The target was a HicB-like antitoxin domain-containing protein from Sphingomonadaceae, possibly represented here by a single domain. Its binding site combined helices, strands and loops, offering nonpolar surface alongside several acidic side chains. The binder was an antibody Fv, with residues numbered sequentially along each chain. All structures and binding effects described here were predicted by a model, not measured.

Target sequence: MTHYIGVVHKDADSSYGIAFPDLPGCFSAGESLAELERNAIEALELFLDGEDVEAFPASDMTDIRAGLPEDDQGAMLMAVPFVRSGGRTVRVNFTVDAATLAAIDAAAKRRKLSRSAFLVSAAHNEMSGAH

Starting design: VH: EVQLVQSGAEVKKPGASVKVSCKASGYTYQKSFLYWVRQAPGQGLEWIGEIKTKSGKTNFNEKFKSRATLTVDTSTSTAYLELSSLRSEDTAVYYCARIRKEIYWGQGTLVTVSS VL: DIQMTQSPSSLSASVGDRVTITCKASQNILNQLAWFQQKPGKAPKGLIRSANILESGVPSRFSGSGSGTDFTLTISSLQPEDFATYYCQQLYRLPFTFGQGTKVEIK

Modelled complex:
Amino acid sequence: MTHYIGVVHKDADSSYGIAFPDLPGCFSAGESLAELERNAIEALELFLDGEDVEAFPASDMTDIRAGLPEDDQGAMLMAVPFVRSGGRTVRVNFTVDAATLAAIDAAAKRRKLSRSAFLVSAAHNEMSGAH
Amino acid sequence: EVQLVQSGAEVKKPGASVKVSCKASGYTYQKSFLYWVRQAPGQGLEWIGEIKTKSGKTNFNEKFKSRATLTVDTSTSTAYLELSSLRSEDTAVYYCARIRKEIYWGQGTLVTVSS
Amino acid sequence: DIQMTQSPSSLSASVGDRVTITCKASQNILNQLAWFQQKPGKAPKGLIRSANILESGVPSRFSGSGSGTDFTLTISSLQPEDFATYYCQQLYRLPFTFGQGTKVEIK
């Protein structure tokens, strides 16, 4: 999963903005950070639609921060996933220790979710930048 | 392979409105950022605004926000810039552009505003 | 708004000369700068994206450098077809402003 690092800006009397150093012209805005994130995911989808992501190499968050000027060192950075809208289900396999799998299954059961639904939900939460 | 084809030149009187079209050609029309730029005769380039074709969300240069409208007709793969309350200073070539790996430009549409 | 200032406004040079055009942003725009070439009566044509990445089909005599506020477009050996006006554009914050242009004339 490719993530692009966005630099978040907020004027005192305006909405949030996000620009992507690796994707010139890919910009988005939102009235809240949650809205900004959703709109940024859409912006990546639109900007990269039909493009090979290898033509737009993604920099690591550490490299982006190191390259920011001193005045921008306090800027919030957001890792935004690039997700192509495919819509098809694909089988995947994981290797995980038995104790961890049992914990996953217990957590899924508490939420009345299948293992697959729980794992997809957890992955979406992680990709949203909540952490 | 994607081309942006704009509508023909327009002559308008002050106070009128103009609507410039920008059609994406090709069977693989892709959703993208479309932005609009104008260039007055002998002058540089001025960014007007943009539209995200999937959601219809727009952002404008504040200078144009009260007079400009950007829309997309998905059934025809055509974007529109409408500029109202025209003044002689609005005489310019209007370009649409599509942001991708490269920025693809339409051929331009001359709008002349004169009495 | 971020102001983009190009230098010089115009220049004359001979075929084979090295030509340098500068673009200065009024605030930090990271690497979010594009260079365009425009010939009379034509739409602009992209040359450089992300300050230093050459667009497809652009001759290797064109190069870009810089980051932050100071950017340079270089033509290493000027050719007759390079007679045009050149613009920079910042793509960091709305509105996406352009430099005023640099007209390159062949002596």

## Design 1: light L30I+L91I

Light L30I+L91I left predicted binding about the same. Light Leu30 had rested against target Pro21, Leu68 and Pro69, and light Leu91 against target Pro24 and Gly25. Isoleucine preserved size and hydrophobicity, which may explain the tie, although neither new side chain was placed reliably. The starting sequence remained the working design.

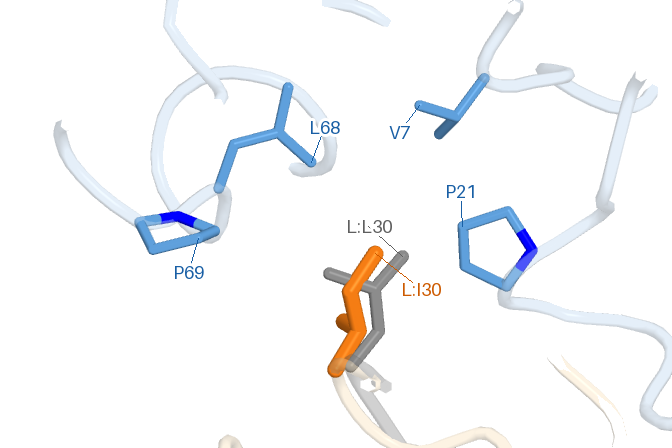
Light L30I is laid onto the earlier pose near target Pro21, Leu68 and Pro69, with the old side chain gray, the new one orange and target residues blue. Only one of the repeated predictions is pictured each time, with dashes for its possible hydrogen bonds; the text follows the consensus of the predictions, so the two can differ.

## Design 2: light Q32T+Y92K

Light Q32T+Y92K came out behind in the prediction and was dropped. Light Gln32 had hydrogen-bonded to the target backbone at Phe20 and Pro21, while light Tyr92 had bonded to target His9 and touched Ala19. Shortening one side chain and removing the other's ring may have disrupted these contacts, but the new arrangement was uncertain.

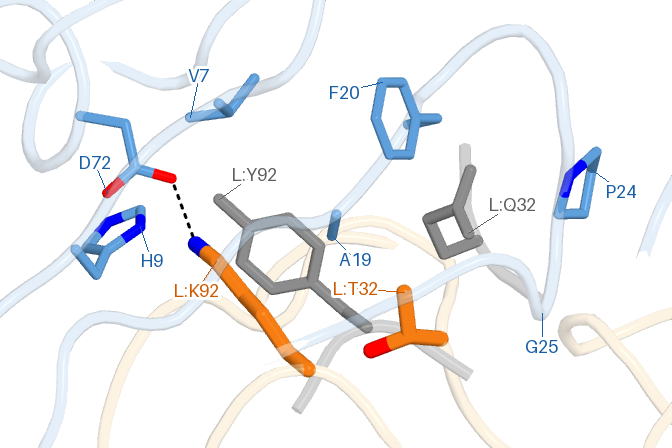
Light Q32T+Y92K is shown with target His9, Ala19, Phe20 and Pro24.

## Design 3: heavy S55R+K101A

Heavy S55R+K101A gave a better predicted binder, which became the working design. Heavy Ser55 had hydrogen-bonded to target Glu42. Arginine lay against that helical residue, formed a salt bridge with it and bonded to target Asn39, though it also approached the like charge of target Arg38. Heavy Ala101 kept lysine's contact with target Phe56 and exchanged a backbone hydrogen bond to target Glu51 for packing. The new charge pair was a plausible source of the gain, but neither mutation was tested alone.

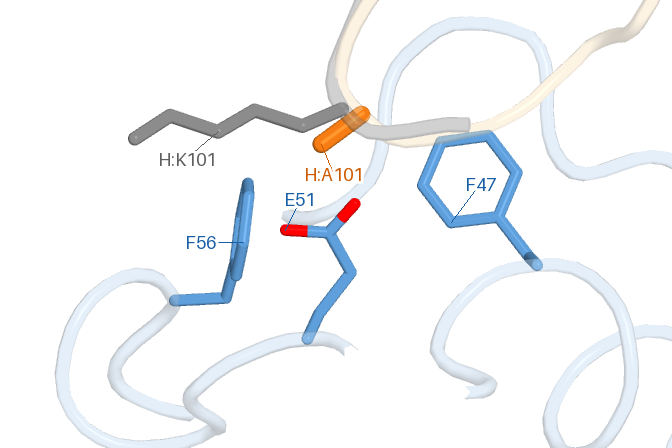
Heavy K101A is shown near target Phe47, Glu51 and Phe56, with the old binder laid onto the new pose.

## Design 4: heavy K52R + light R93F

With heavy K52R + light R93F, predicted binding was weaker, and the pair was discarded. Heavy Lys52 had touched target Ala43 and Leu46, and light Arg93 had made a hydrogen bond to target His9 and a salt bridge to Asp11. A phenylalanine side chain could supply neither polar interaction, though no dependable structure showed what replaced them.

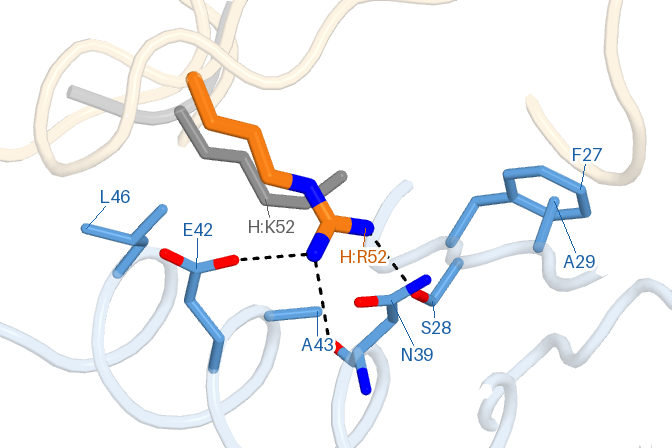
Heavy K52R appears beside target Phe27, Glu42, Ala43 and Leu46.

## Design 5: light N31Q+R93Q

Light N31Q+R93Q was predicted to be harmful and was not kept. Light Asn31 had only grazed target Pro21, whereas light Arg93 had paired with target Asp11. Losing that charge may have mattered, but the model did not settle on a binding geometry.

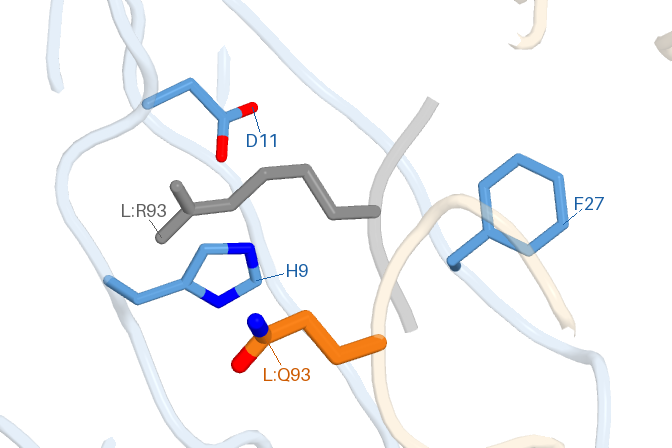
Light R93Q is drawn with target His9, Asp11 and Phe27.

## Design 6: light L30M+Q32S

Light L30M+Q32S came out ahead in the prediction and joined the working design. Light Met30 retained leucine's partners and also reached target Gly67. Light Ser32 stayed against target Pro24 but gave up glutamine's hydrogen bonds to the target backbone.

Elsewhere, light Leu91 gained a backbone-to-backbone hydrogen bond with target Gly25, and heavy Phe33 gained contact with target Ala43. Heavy Arg55 no longer sat near target Arg38, although it lost its backbone bond to Glu42. A longer nonpolar side chain beside a smaller polar one may have let the whole interface settle more comfortably.

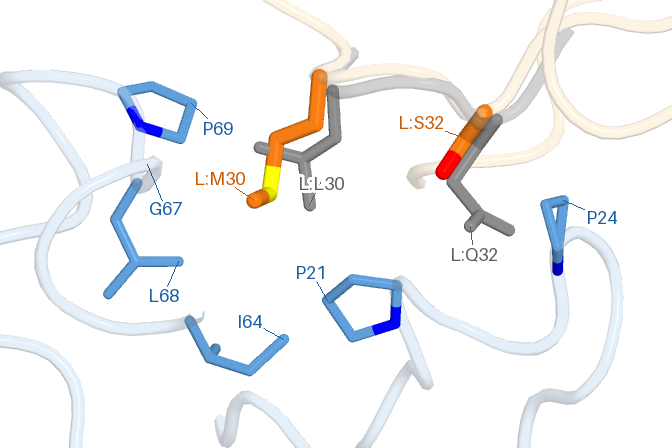
Light L30M+Q32S is shown near target Pro21, Pro24, Gly67 and Leu68, with the old binder laid onto the new pose.

## Design 7: heavy F33L + light R93I

Heavy F33L + light R93I produced a far poorer predicted binder and was rejected. Heavy Phe33 had nestled against target Cys26, Ala43, Leu46 and Phe47, a patch that leucine only skimmed. Light Ile93 still touched target His9 but lacked arginine's hydrogen bond to it and its salt bridge, by then with target Asp72. Either loss could have contributed.

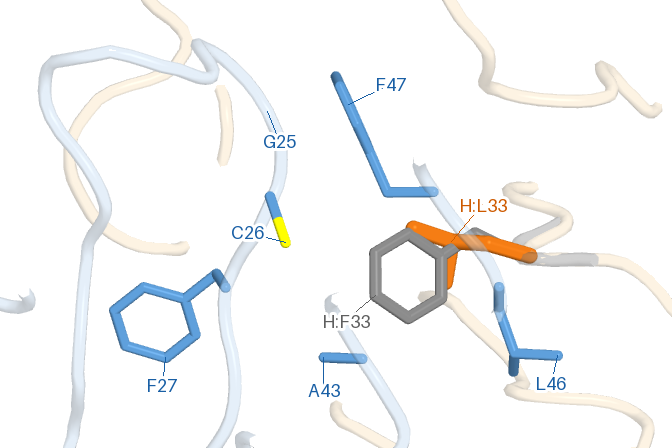
Heavy F33L appears among target Cys26, Ala43, Leu46 and Phe47.

## Design 8: light N28M+L94F

Light N28M+L94F made the antibody much less likely to bind, by the model, and was set aside. Both positions kept their partners, light Met28 touching target Pro69 and light Phe94 touching target Phe27. Light Phe96 lost contact with target Gly25, but the contacts did little to explain so large a decline.

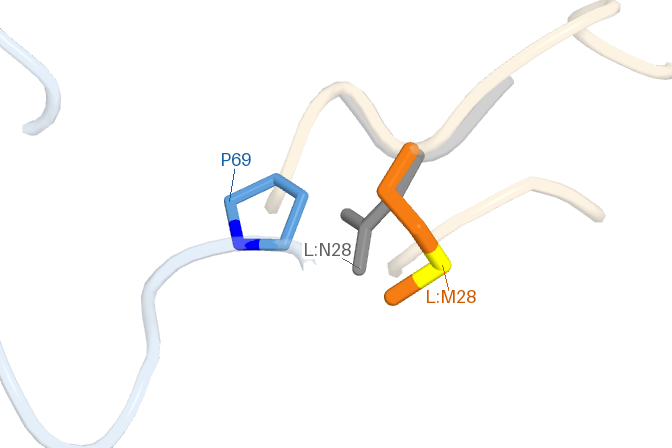
Light N28M is shown beside target Pro69.

## Design 9: heavy R100I + light R93N

Heavy R100I + light R93N fell far behind in the prediction, leaving the working design unchanged. Heavy Arg100, in CDR-H3, had bonded to the backbone of target Asp49 and paired with Glu51. The variant could not be positioned with confidence, but removing both arginines plausibly deprived target Glu51 and Asp72 of favorable charge partners.

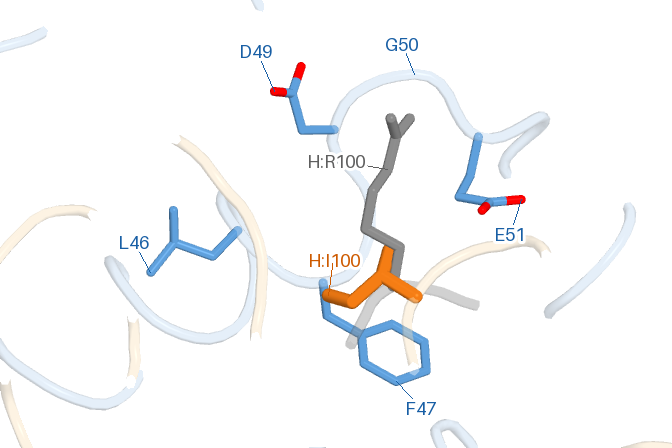
Heavy R100I is drawn with target Phe47, Asp49 and Glu51.

## Design 10: light N31L+R93I

After light N31L+R93I, predicted binding was much weaker, and neither mutation was retained. Light Asn31 had merely brushed target Pro21 and Pro24. The loss of light Arg93's polar contacts was again a possible cause, although an uncertain structure left the leucine's role open.

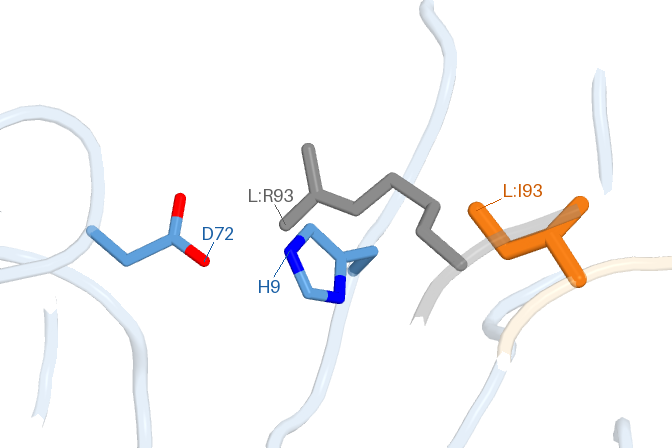
Light R93I appears with target His9 and Asp72.

## Design 11: heavy R100H + light R93N

Heavy R100H + light R93N was predicted to be very harmful and was dropped. No reliable complex emerged. Histidine, shorter than arginine and mostly neutral, was probably a poor partner for target Glu51, but the light mutation shared with Design 9 could also have explained both results.

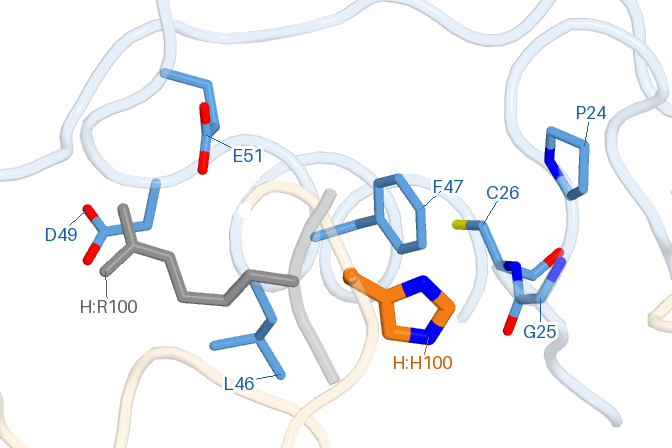
Heavy R100H is laid onto the earlier pose near target Leu46, Phe47, Asp49 and Glu51.

## Design 12: light L91P+L94N

Light L91P+L94N yielded a much poorer predicted binder and was discarded. Light Pro91 still touched target Pro24 and Gly25, but the backbone hydrogen bond to Gly25 disappeared. Light Asn94 made no steady contact where leucine had met target Phe27, and heavy Phe33 and light Phe96 also lost packing. A constrained CDR-L3 backbone and a polar group facing an aromatic ring may both have been costly.

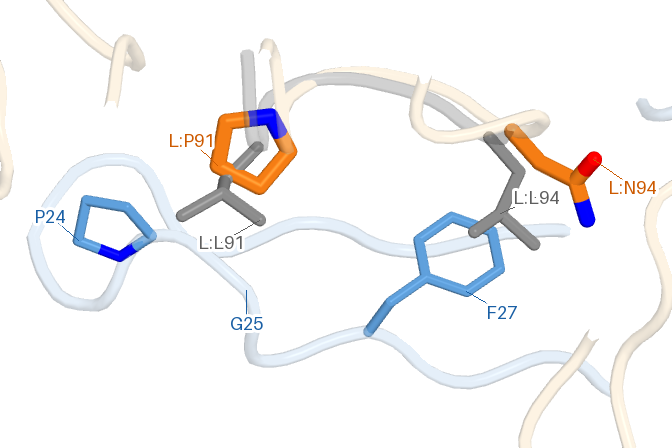
Light L91P+L94N is shown with target Pro24, Gly25 and Phe27.

## Design 13: heavy F33Y + light Y92H

Heavy F33Y + light Y92H came out far behind in the prediction and was not adopted. Tyrosine added a hydroxyl where heavy Phe33 had met largely nonpolar surface. Light Tyr92 had by then touched target Pro69 and bonded to Asp72, which the shorter histidine might not reach. Without a trustworthy pose, both explanations remained tentative.

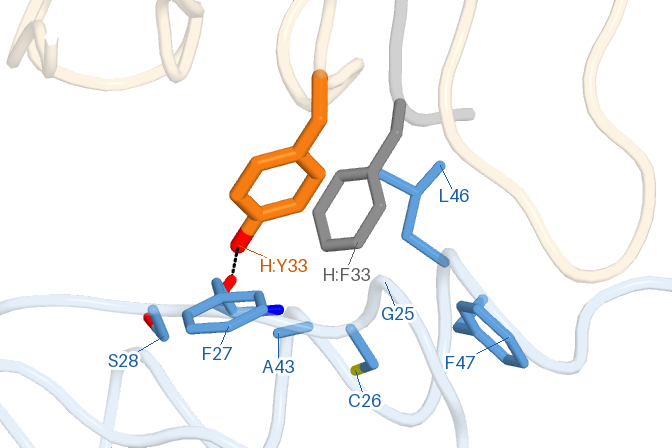
Heavy F33Y is drawn among target Cys26, Ala43, Leu46 and Phe47.

## Design 14: light M30F+L94P

With light M30F+L94P, predicted binding was much stronger, and both mutations were kept. Light Phe30 retained contact with target Pro21, Gly67 and Leu68, left Pro69, and reached Val7 and Ile64. Light Pro94, like leucine, rested on target Phe27. Heavy Arg100 gained a hydrogen bond to the backbone of target Phe47, while heavy Ile99 lost contact with that residue. The aromatic ring may have filled a hydrophobic recess while proline steadied CDR-L3, though their contributions were not separated.

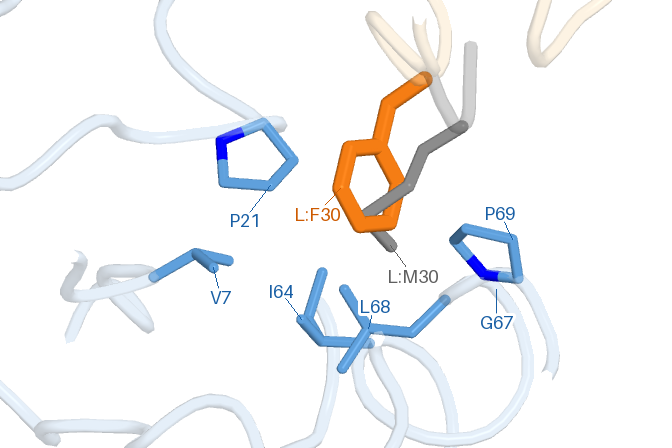
Light M30F appears with target Val7, Pro21, Ile64, Gly67 and Leu68.

## What the predictions favored

Design 14 was the best overall and a far better predicted binder than the start, carrying heavy S55R+K101A and light L30F+Q32S+L94P.

Final design: VH: EVQLVQSGAEVKKPGASVKVSCKASGYTYQKSFLYWVRQAPGQGLEWIGEIKTKRGKTNFNEKFKSRATLTVDTSTSTAYLELSSLRSEDTAVYYCARIRAEIYWGQGTLVTVSS VL: DIQMTQSPSSLSASVGDRVTITCKASQNIFNSLAWFQQKPGKAPKGLIRSANILESGVPSRFSGSGSGTDFTLTISSLQPEDFATYYCQQLYRPPFTFGQGTKVEIK

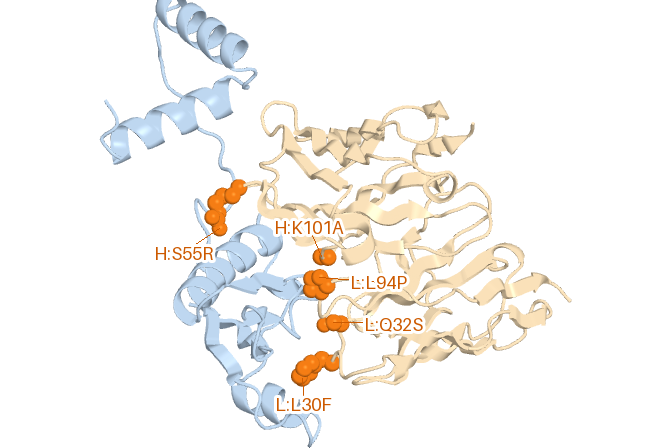
The final complex is shown with the target pale blue, the binder pale orange and side chains that differ from the start as orange spheres.

The predictions favored phenylalanine on the target's hydrophobic patches: at heavy 33 against target Cys26, Ala43, Leu46 and Phe47, and at light 30 against target Val7, Pro21, Ile64 and Leu68. They also favored positive side chains facing the acidic residues, with heavy Arg55 at target Glu42, heavy Lys31 and Lys54 at target Glu45, and heavy Arg98 and Arg100 at target Glu51. Small residues were accommodated at light 32 and heavy 101, leucine at light 91 with its backbone bond to target Gly25, and proline at light 94 against target Phe27.

Changes to avoid, by the model, included leucine or tyrosine at heavy 33, proline at light 91 together with asparagine at light 94, and methionine at light 28 together with phenylalanine at light 94. Every design that replaced heavy Arg100, light Tyr92 or light Arg93 also fell behind in the prediction, although light Arg93 ended up simply lying against target Phe27. Because mutations always came in pairs, each single-position preference remained an inference.